Student: What are we starting with, and how does it sit?

Tutor: The target is a polymerase beta nucleotidyltransferase domain-containing protein from Bacillota: MVGMEVQFDPVRARETWRRRAARKAEEEQGLREAALARARIIAARLKKDYGVKRVYLYGSLAWGRFDEHSDIDLFAVGFPRSANYWAALAAMEHLAVPFPLQIILAETAHPSLRQRVEREGVPL

The binder is a nanobody, numbered sequentially along its chain: QVQLQESGGGLVQAGGSLRLSCAASGRTSSLYEMGWFRQAPGKEREFVAAIRWSDGSTKYVDSVKGRFTISRDNSKNTVYLEMNSLKPEDTAVYYCGALVRELTGYGTVILRLYWGQGTQVTVSS

Co-folded model of the target and the binder:
């Protein structure tokens, strides 16, 4: 192949890909930190204002890669039957902005998910 | 993905009636609950009523009990709010909400919350 060896240089191409990967990793860490901060605030509010007993992280924020397409995934244990959980969900979505928020109630979750989250989830 | 379309809002005199509708479309096979919230200017969004899709059980905020009725038509994935004996303090944008069971990429089932765009209800004195 002739032409501009500088246009495609395998050594420089690998260096460029490595720099992009490093910058991407830094950006994802920033998103993860921002999402964790919101998750802790939300967990505190669920416990204080709505009487939830325990809150866990699960999903990508707990166990995986967190990126710009990821949700904050929370698992709430002991949500009181008398509480208006619709109001709680709506208020917590506001606190999660700009991240989408998913809250699973332990009382409605499949038993296998409940066991996994209580074993492997990150308590908040 | 679920889309919610509200209709039925408008202007009515105190003591009058309106009927709101909200149709859910998209991936609606696992609707869990649907409900209504409202937001008056300068106030926080307030829960109004909800209906459980499986058994039709209902819940209302105290200020609307006896005046508002939530109902559903499962075949149309539609929820209704019949509003009677309307008062000026019922003036708000009314939002439809839906909780839908969805399977995540982690093999788990969650309840995902969807909102409509809102419909204005104005009750003149």
């Amino acid at each position: 192949m002739v032409g501009m060896e500088v246009q495609f240089d395998p050594v420089r191409a690998r260096e460029t890909w490595r720099r992009r990967a490093a910058r991407k990793a830094e950006e994802e860490q920033g998103l993860r930190e921002a999402a964790l901060a919101r998750a802790r605030i939300i967990a505190a509010r669920l416990k204080k204002d709505y009487g939830v007993k325990r809150v866990y992280l699960y999903g990508s924020l707990a166990w995986g890669r967190f990126d710009e397409h990821s949700d904050i995934d929370l698992f709430a244990v002991g949500f009181p039957r008398s509480a208006n959980y619709w109001a709680a969900l709506a208020a917590m979505e506001h606190l999660a902005v700009p991240f989408p928020l998913q809250i699973i109630l332990a009382e409605t979750a499949h038993p296998s998910l409940r066991q996994r989250v209580e074993r492997e989830g990150v308590p908040l | 993905q679920v889309q919610l379309q509200e209709s039925g809002g408008g202007l009515v005199q105190a003591g009058g009636s309106l009927r709101l509708s909200c149709a859910a479309s998209g991936r609606t096979s696992s609707l869990y609950e649907m409900g209504w919230f409202r937001q008056a200017p300068g106030k926080e969004r307030e829960f109004v009523a909800a209906i459980r899709w499986s058994d039709g059980s209902t819940k209302y905020v105290d200020s609307v009990k006896g005046r508002f009725t939530i109902s559903r038509d499962n075949s149309k994935n539609t929820v209704y709010l019949e509003m009677n004996s309307l008062k000026p303090e019922d003036t708000a944008v009314y939002y439809c909400g839906a909780l839908v069971r969805e399977l995540t990429g982690y093999g788990t089932v969650i309840l995902r919350l969807y909102w409509g765009q809102g419909t204005q209800v104005t009750v003149s004195s």

Every binding outcome here is inferred from computed structures, with nothing measured. The binder's Glu33, Phe37, Phe47, Ala50, Leu99 and Leu113 surround Trp86 on a target helix. Its CDR3 loop also reaches a target strand, where Ile110 rests against Gln102 and Ile104, while binder Arg112 forms a salt bridge with target Asp71.

Student: What does the mutant G97F+Y106N do?

Tutor: Predicted binding is greatly reduced. In CDR3, Gly97 only grazes target Trp86, while Tyr106 lies against target Gly59 and hydrogen-bonds to the Ser60 backbone. The mutant has no reliable pose, so crowding at 97 and loss of the ring at 106 remain guesses.

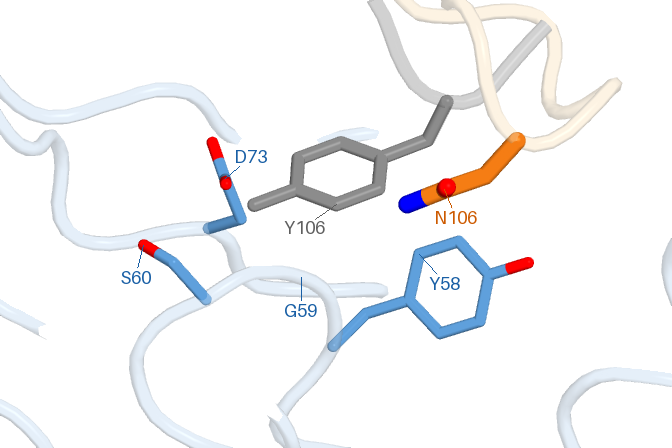
Y106N near target Tyr58, Gly59 and Ser60, with the old side chain gray, the new one orange and target residues blue. Dashes in these pictures mark polar contacts in a single prediction; the text goes by what most predictions agree on, which may be fewer bonds.

Student: And I110E+L111H?

Tutor: A predicted loss, again without a trustworthy pose. Binder Leu111 only brushes the target, but Ile110 covers target Gln102 and Ile104, where burying a charged glutamate could be costly.

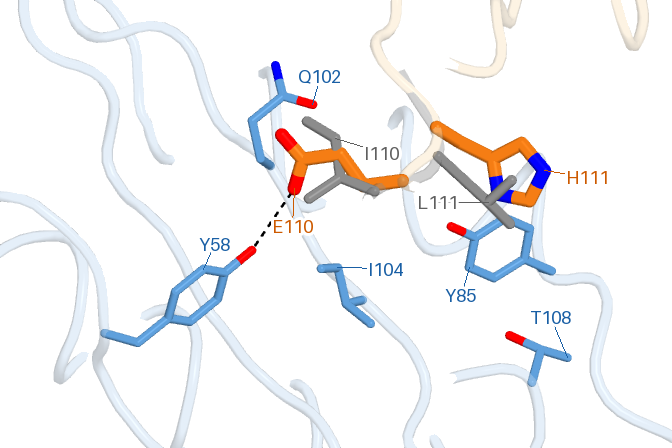
I110E+L111H beside target Tyr85, Gln102 and Ile104.

Student: How about T104N+G107D+T108S+I110S?

Tutor: Predicted binding is improved, and this becomes the working design. Binder Ser110 still touches target Ile104, and its hydroxyl adds a hydrogen bond to Gln102. Ser108 keeps threonine's contact with target Leu113, while Asn104 and Asp107 make faint contacts where none were steady. The new bond may help, but no mutation is isolated.

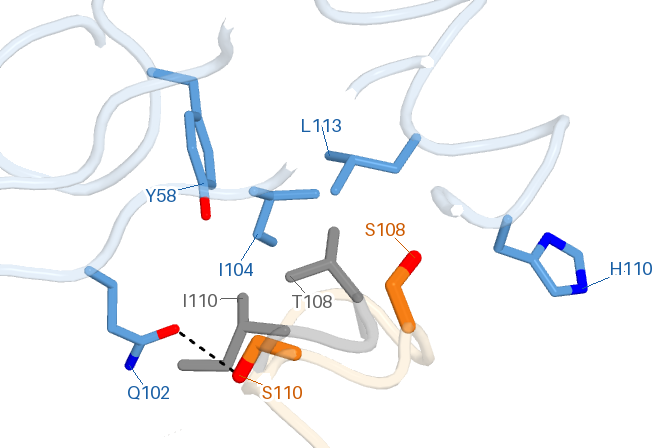
T108S and I110S with target Gln102, Ile104 and Leu113.

Student: What happens with E33G+R52M+L111D?

Tutor: There is a predicted gain, and all three carry forward. Gly33 in CDR1 gives up glutamate's hydrogen bond to target Trp86, but Met52 in CDR2 settles against that ring, which arginine did not steadily touch. Binder Asp111 hydrogen-bonds to target Tyr85, which leucine only grazed. Methionine suits an aromatic face and a carboxylate suits a tyrosine hydroxyl, so either may contribute.

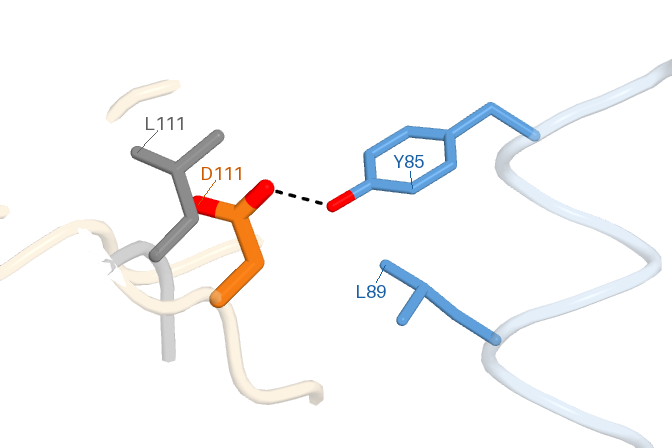
L111D next to target Tyr85 and Leu89.

Student: What about A50L+D107G+S108L+S110T?

Tutor: A large predicted loss. Binder Gly107 loses aspartate's contact with target His110. Leu108 gains hydrophobic contacts but cannot make serine's hydrogen bond to the His110 backbone, and Thr110 swaps its Gln102 bond for one to the target's Ile103 backbone. Leu50 touches target Trp86, as alanine did, but binder Phe47 no longer does, perhaps through crowding.

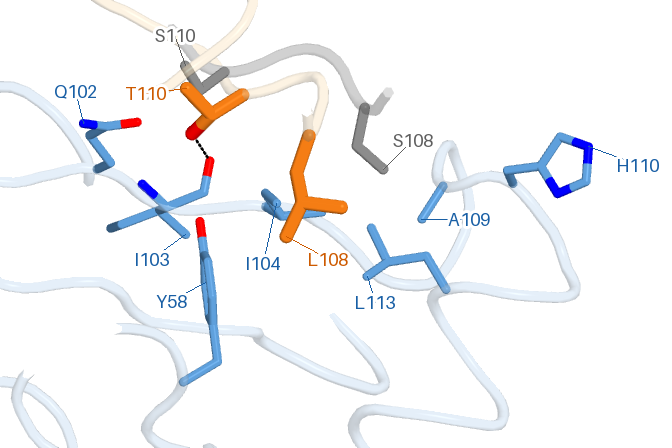
S108L and S110T among target Gln102, Ile103, Ile104, His110 and Leu113.

Student: And G35D+I51F+L99M+Y106V?

Tutor: Predicted binding is sharply reduced, and no dependable pose emerges. In the working design, Gly35, Ile51 and Leu99 all lie near target Trp86, and Tyr106 rests on target Tyr58 and Leu113. Added charge or bulk near the tryptophan could hurt, as could losing the tyrosine ring.

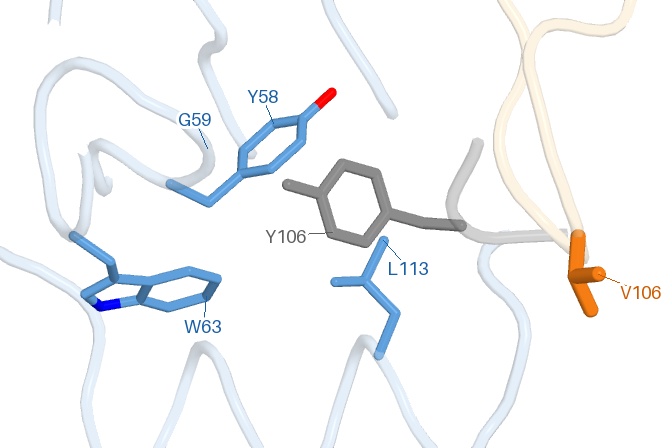
Y106V, overlaid on the earlier design's pose, near target Tyr58, Trp63 and Leu113.

Student: How does G97Y+D111Q fare?

Tutor: It gives a predicted loss. Binder Tyr97 presses against target Trp86, which glycine only skimmed. Gln111 keeps the hydrogen bond to target Tyr85 and adds bonds to the strand. The binder's Phe37 loses Trp86 and its Tyr106 loses Tyr58, so the new contacts may come at the expense of the existing fit.

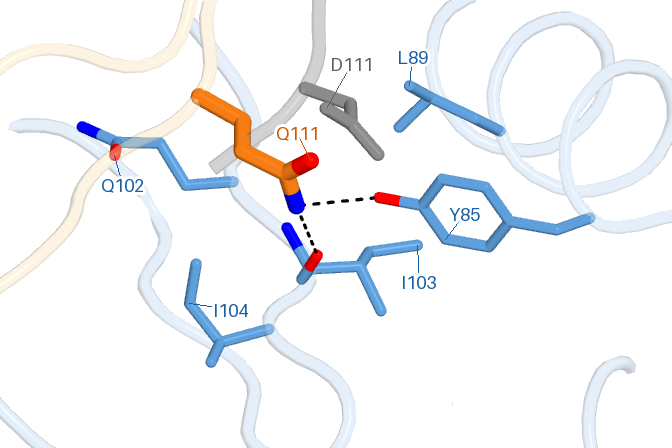
D111Q with target Tyr85, Gln102, Ile103 and Ile104.

Student: What of I51L+S108R+D111T+R112K?

Tutor: Predicted binding is much reduced. Binder Arg108 touches target Leu113 but loses serine's hold on Ile104 and the His110 backbone. Thr111 lacks aspartate's bond to target Tyr85. Positions 51 and 112 make only faint contacts before and after, so the missing hydrogen bonds are the likelier explanation.

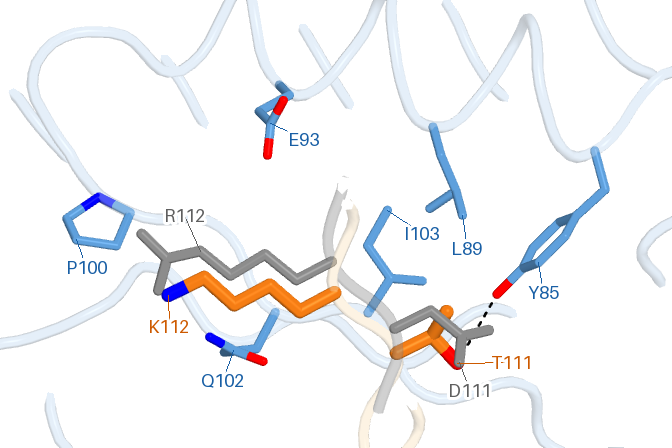
D111T and R112K near target Tyr85, Glu93 and Gln102.

Student: And L31I+S110Y?

Tutor: A large predicted gain makes this the working design. Binder Tyr110 trades serine's hydrogen bond for a broad ring lying across target Gln102 and Ile104. Binder Asn104 now bonds to Gln102, and Arg112 regains its salt bridge with Asp71. Neither leucine nor isoleucine at 31 steadily touches the target, so tyrosine is the more plausible contributor, though it is not tested alone.

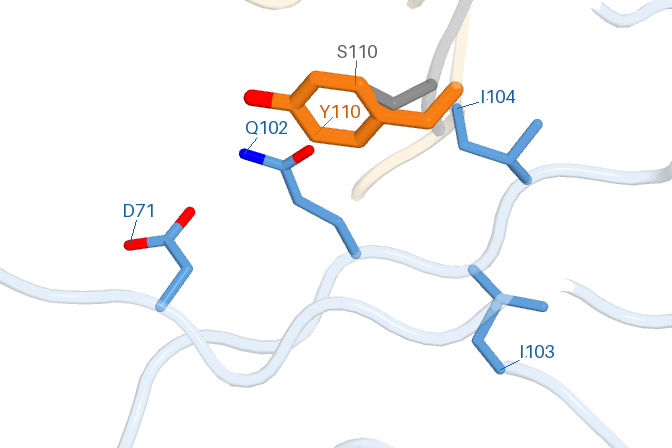
S110Y beside target Asp71, Gln102 and Ile104.

Student: What does S108G+Y110R+D111H+L113T do?

Tutor: Predicted binding is heavily reduced. Binder Arg110 forms salt bridges with target Asp71 and Asp73 but leaves Ile104. Gly108 loses serine's contacts, and His111 loses the bond to target Tyr85. Binder Thr113 adds hydrogen bonds to Trp86 and Glu93 but abandons leucine's packing against Leu89 and Ala90. The new polar pairings apparently cannot repay those losses.

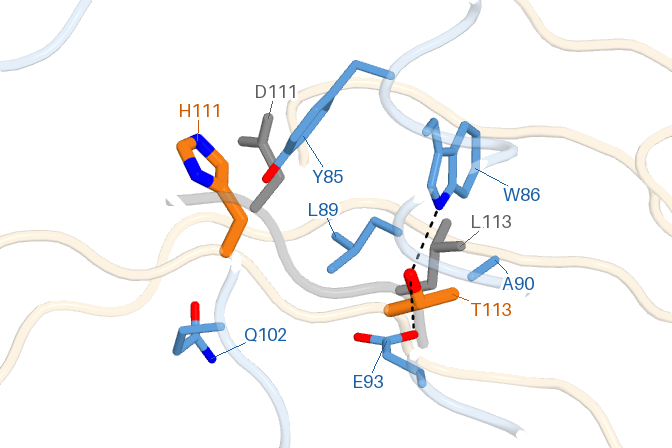
L113T and D111H among target Tyr85, Trp86, Leu89, Ala90 and Glu93.

Student: How about A50I+D111V?

Tutor: The predicted loss is large. Binder Val111 touches target Leu89, but its side chain cannot hydrogen-bond to Tyr85. Ile50 stays on target Trp86, while framework Phe37 and Phe47 both lose it. As with leucine, a bigger residue at 50 may displace its neighbors.

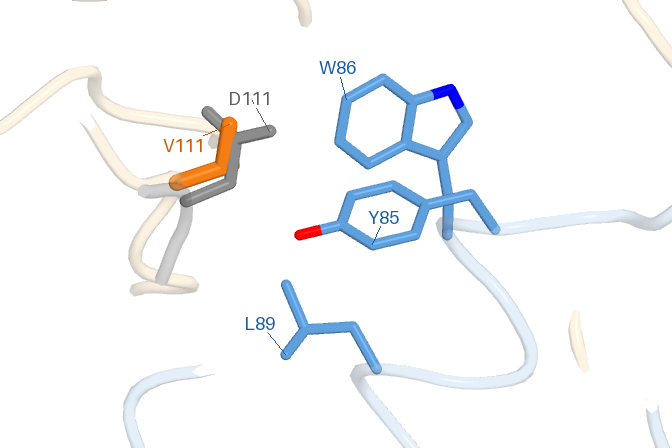
D111V with target Tyr85, Trp86 and Leu89.

Student: And Y106R+S108H+Y110F?

Tutor: Predicted binding is strongly reduced. Binder Tyr106 nestles against target Tyr58, Trp63 and Leu113, whereas arginine finds no steady partner. His108 touches Leu113 but loses Ile104 and the His110 backbone bond. Phe110 keeps only target Gln102, and the salt bridge to Asp71 disappears. With so much shifting, the value of the hydroxyl at 110 is unclear.

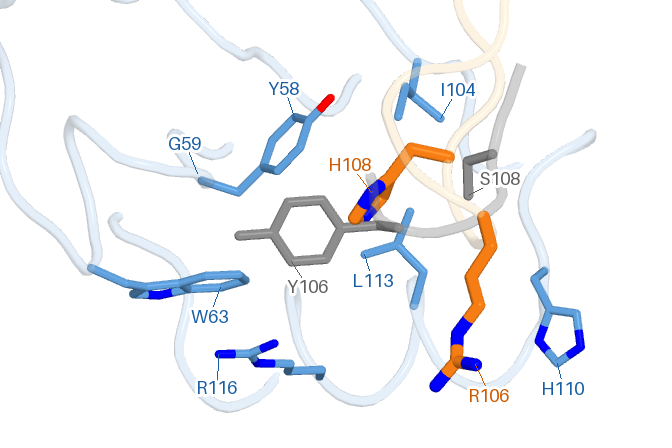
S108H and Y106R near target Tyr58, Trp63, His110 and Leu113.

Student: What comes of N104T+D107R+S108T+Y110I?

Tutor: A large predicted loss. Binder Thr104 lacks asparagine's hydrogen bonds to target Tyr58 and Gln102. Arg107 only grazes target His110, and Thr108 loses the bond to its backbone. Ile110 keeps tyrosine's packing partners, so the weakened polar network may matter more.

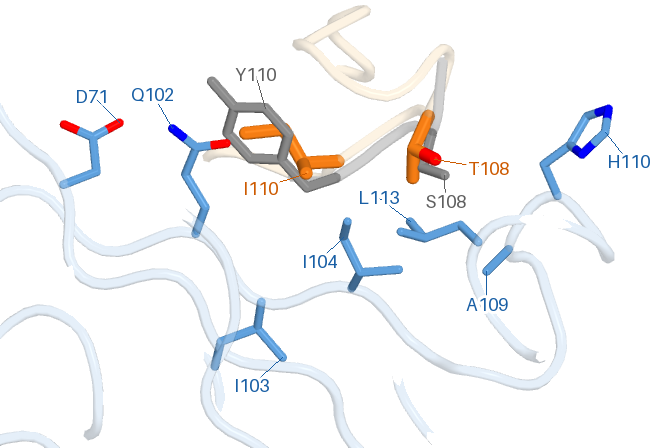
S108T and Y110I with target Gln102, Ile104, His110 and Leu113.

Student: What about G33I+Y106W+R112Y+L113A?

Tutor: Predicted binding is greatly reduced, with no credible pose to inspect. The mutations add bulk near target Trp86, enlarge the ring at 106, remove the charge that pairs with target Asp71 and trim a leucine lying against the helix. Any of these could be responsible.

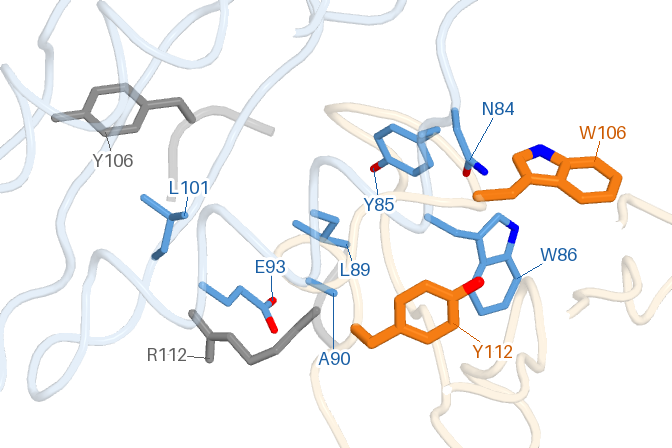
Y106W and R112Y, overlaid on the earlier design's pose, with target Tyr85, Trp86, Glu93 and Leu101.

Student: And N104V+Y106I?

Tutor: The result is a large predicted loss. Binder Val104 touches target Ile104 but cannot make asparagine's two hydrogen bonds. Ile106 has no steady contact, suggesting that hydrophobicity alone does not replace tyrosine's ring. The Arg112 salt bridge also goes.

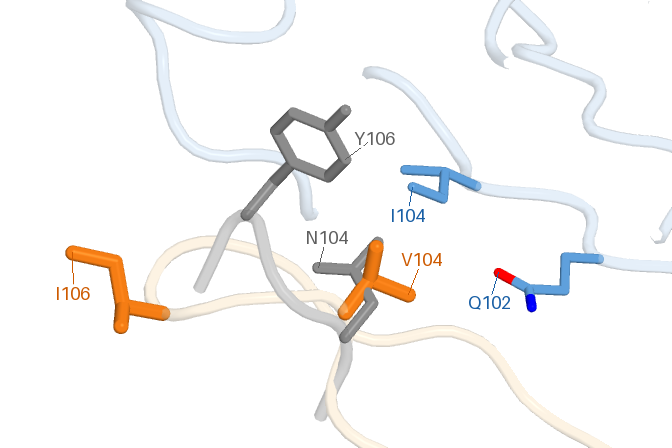
Y106I and N104V near target Gln102 and Ile104, with the old binder overlaid on the new pose.

Student: Which design is best overall?

Tutor: The one carrying L31I+E33G+R52M+T104N+G107D+T108S+I110Y+L111D. Its modelled interface is confident, and its predicted binding is greatly improved over the start: QVQLQESGGGLVQAGGSLRLSCAASGRTSSIYGMGWFRQAPGKEREFVAAIMWSDGSTKYVDSVKGRFTISRDNSKNTVYLEMNSLKPEDTAVYYCGALVRELNGYDSVYDRLYWGQGTQVTVSS

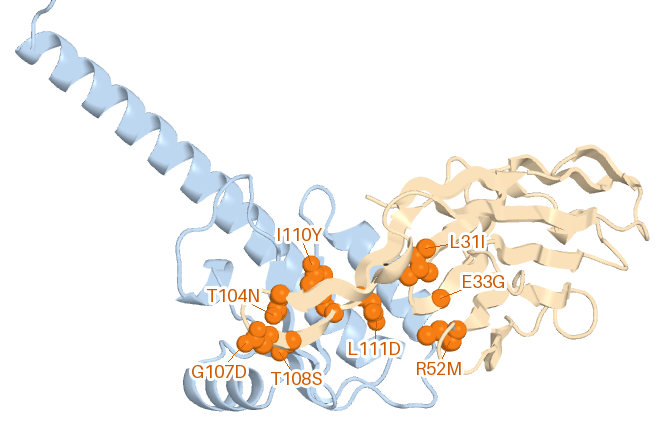
The final complex, with the target pale blue, the binder pale orange and side chains that differ from the start as orange spheres.

Student: So what does this target want?

Tutor: The predictions favor a hydrophobic cradle for target Trp86, built from the binder's Phe37, Phe47, Met52, Leu99 and Leu113, with small residues at 33, 35, 50 and 97. They favor two binder tyrosines: 106 against target Tyr58, Trp63 and Leu113, and 110 across Gln102 and Ile104.

Around these, they favor well-placed polar side chains: binder Asn104 for target Tyr58 and Gln102, Asp107 and Ser108 for His110, Asp111 for Tyr85, and Arg112 for Asp71. They disfavor crowding the tryptophan, replacing Tyr106, putting a charge at 110, or trading those hydrogen bonds for hydrophobic bulk. Since every mutant combines mutations, each single-position preference remains an inference.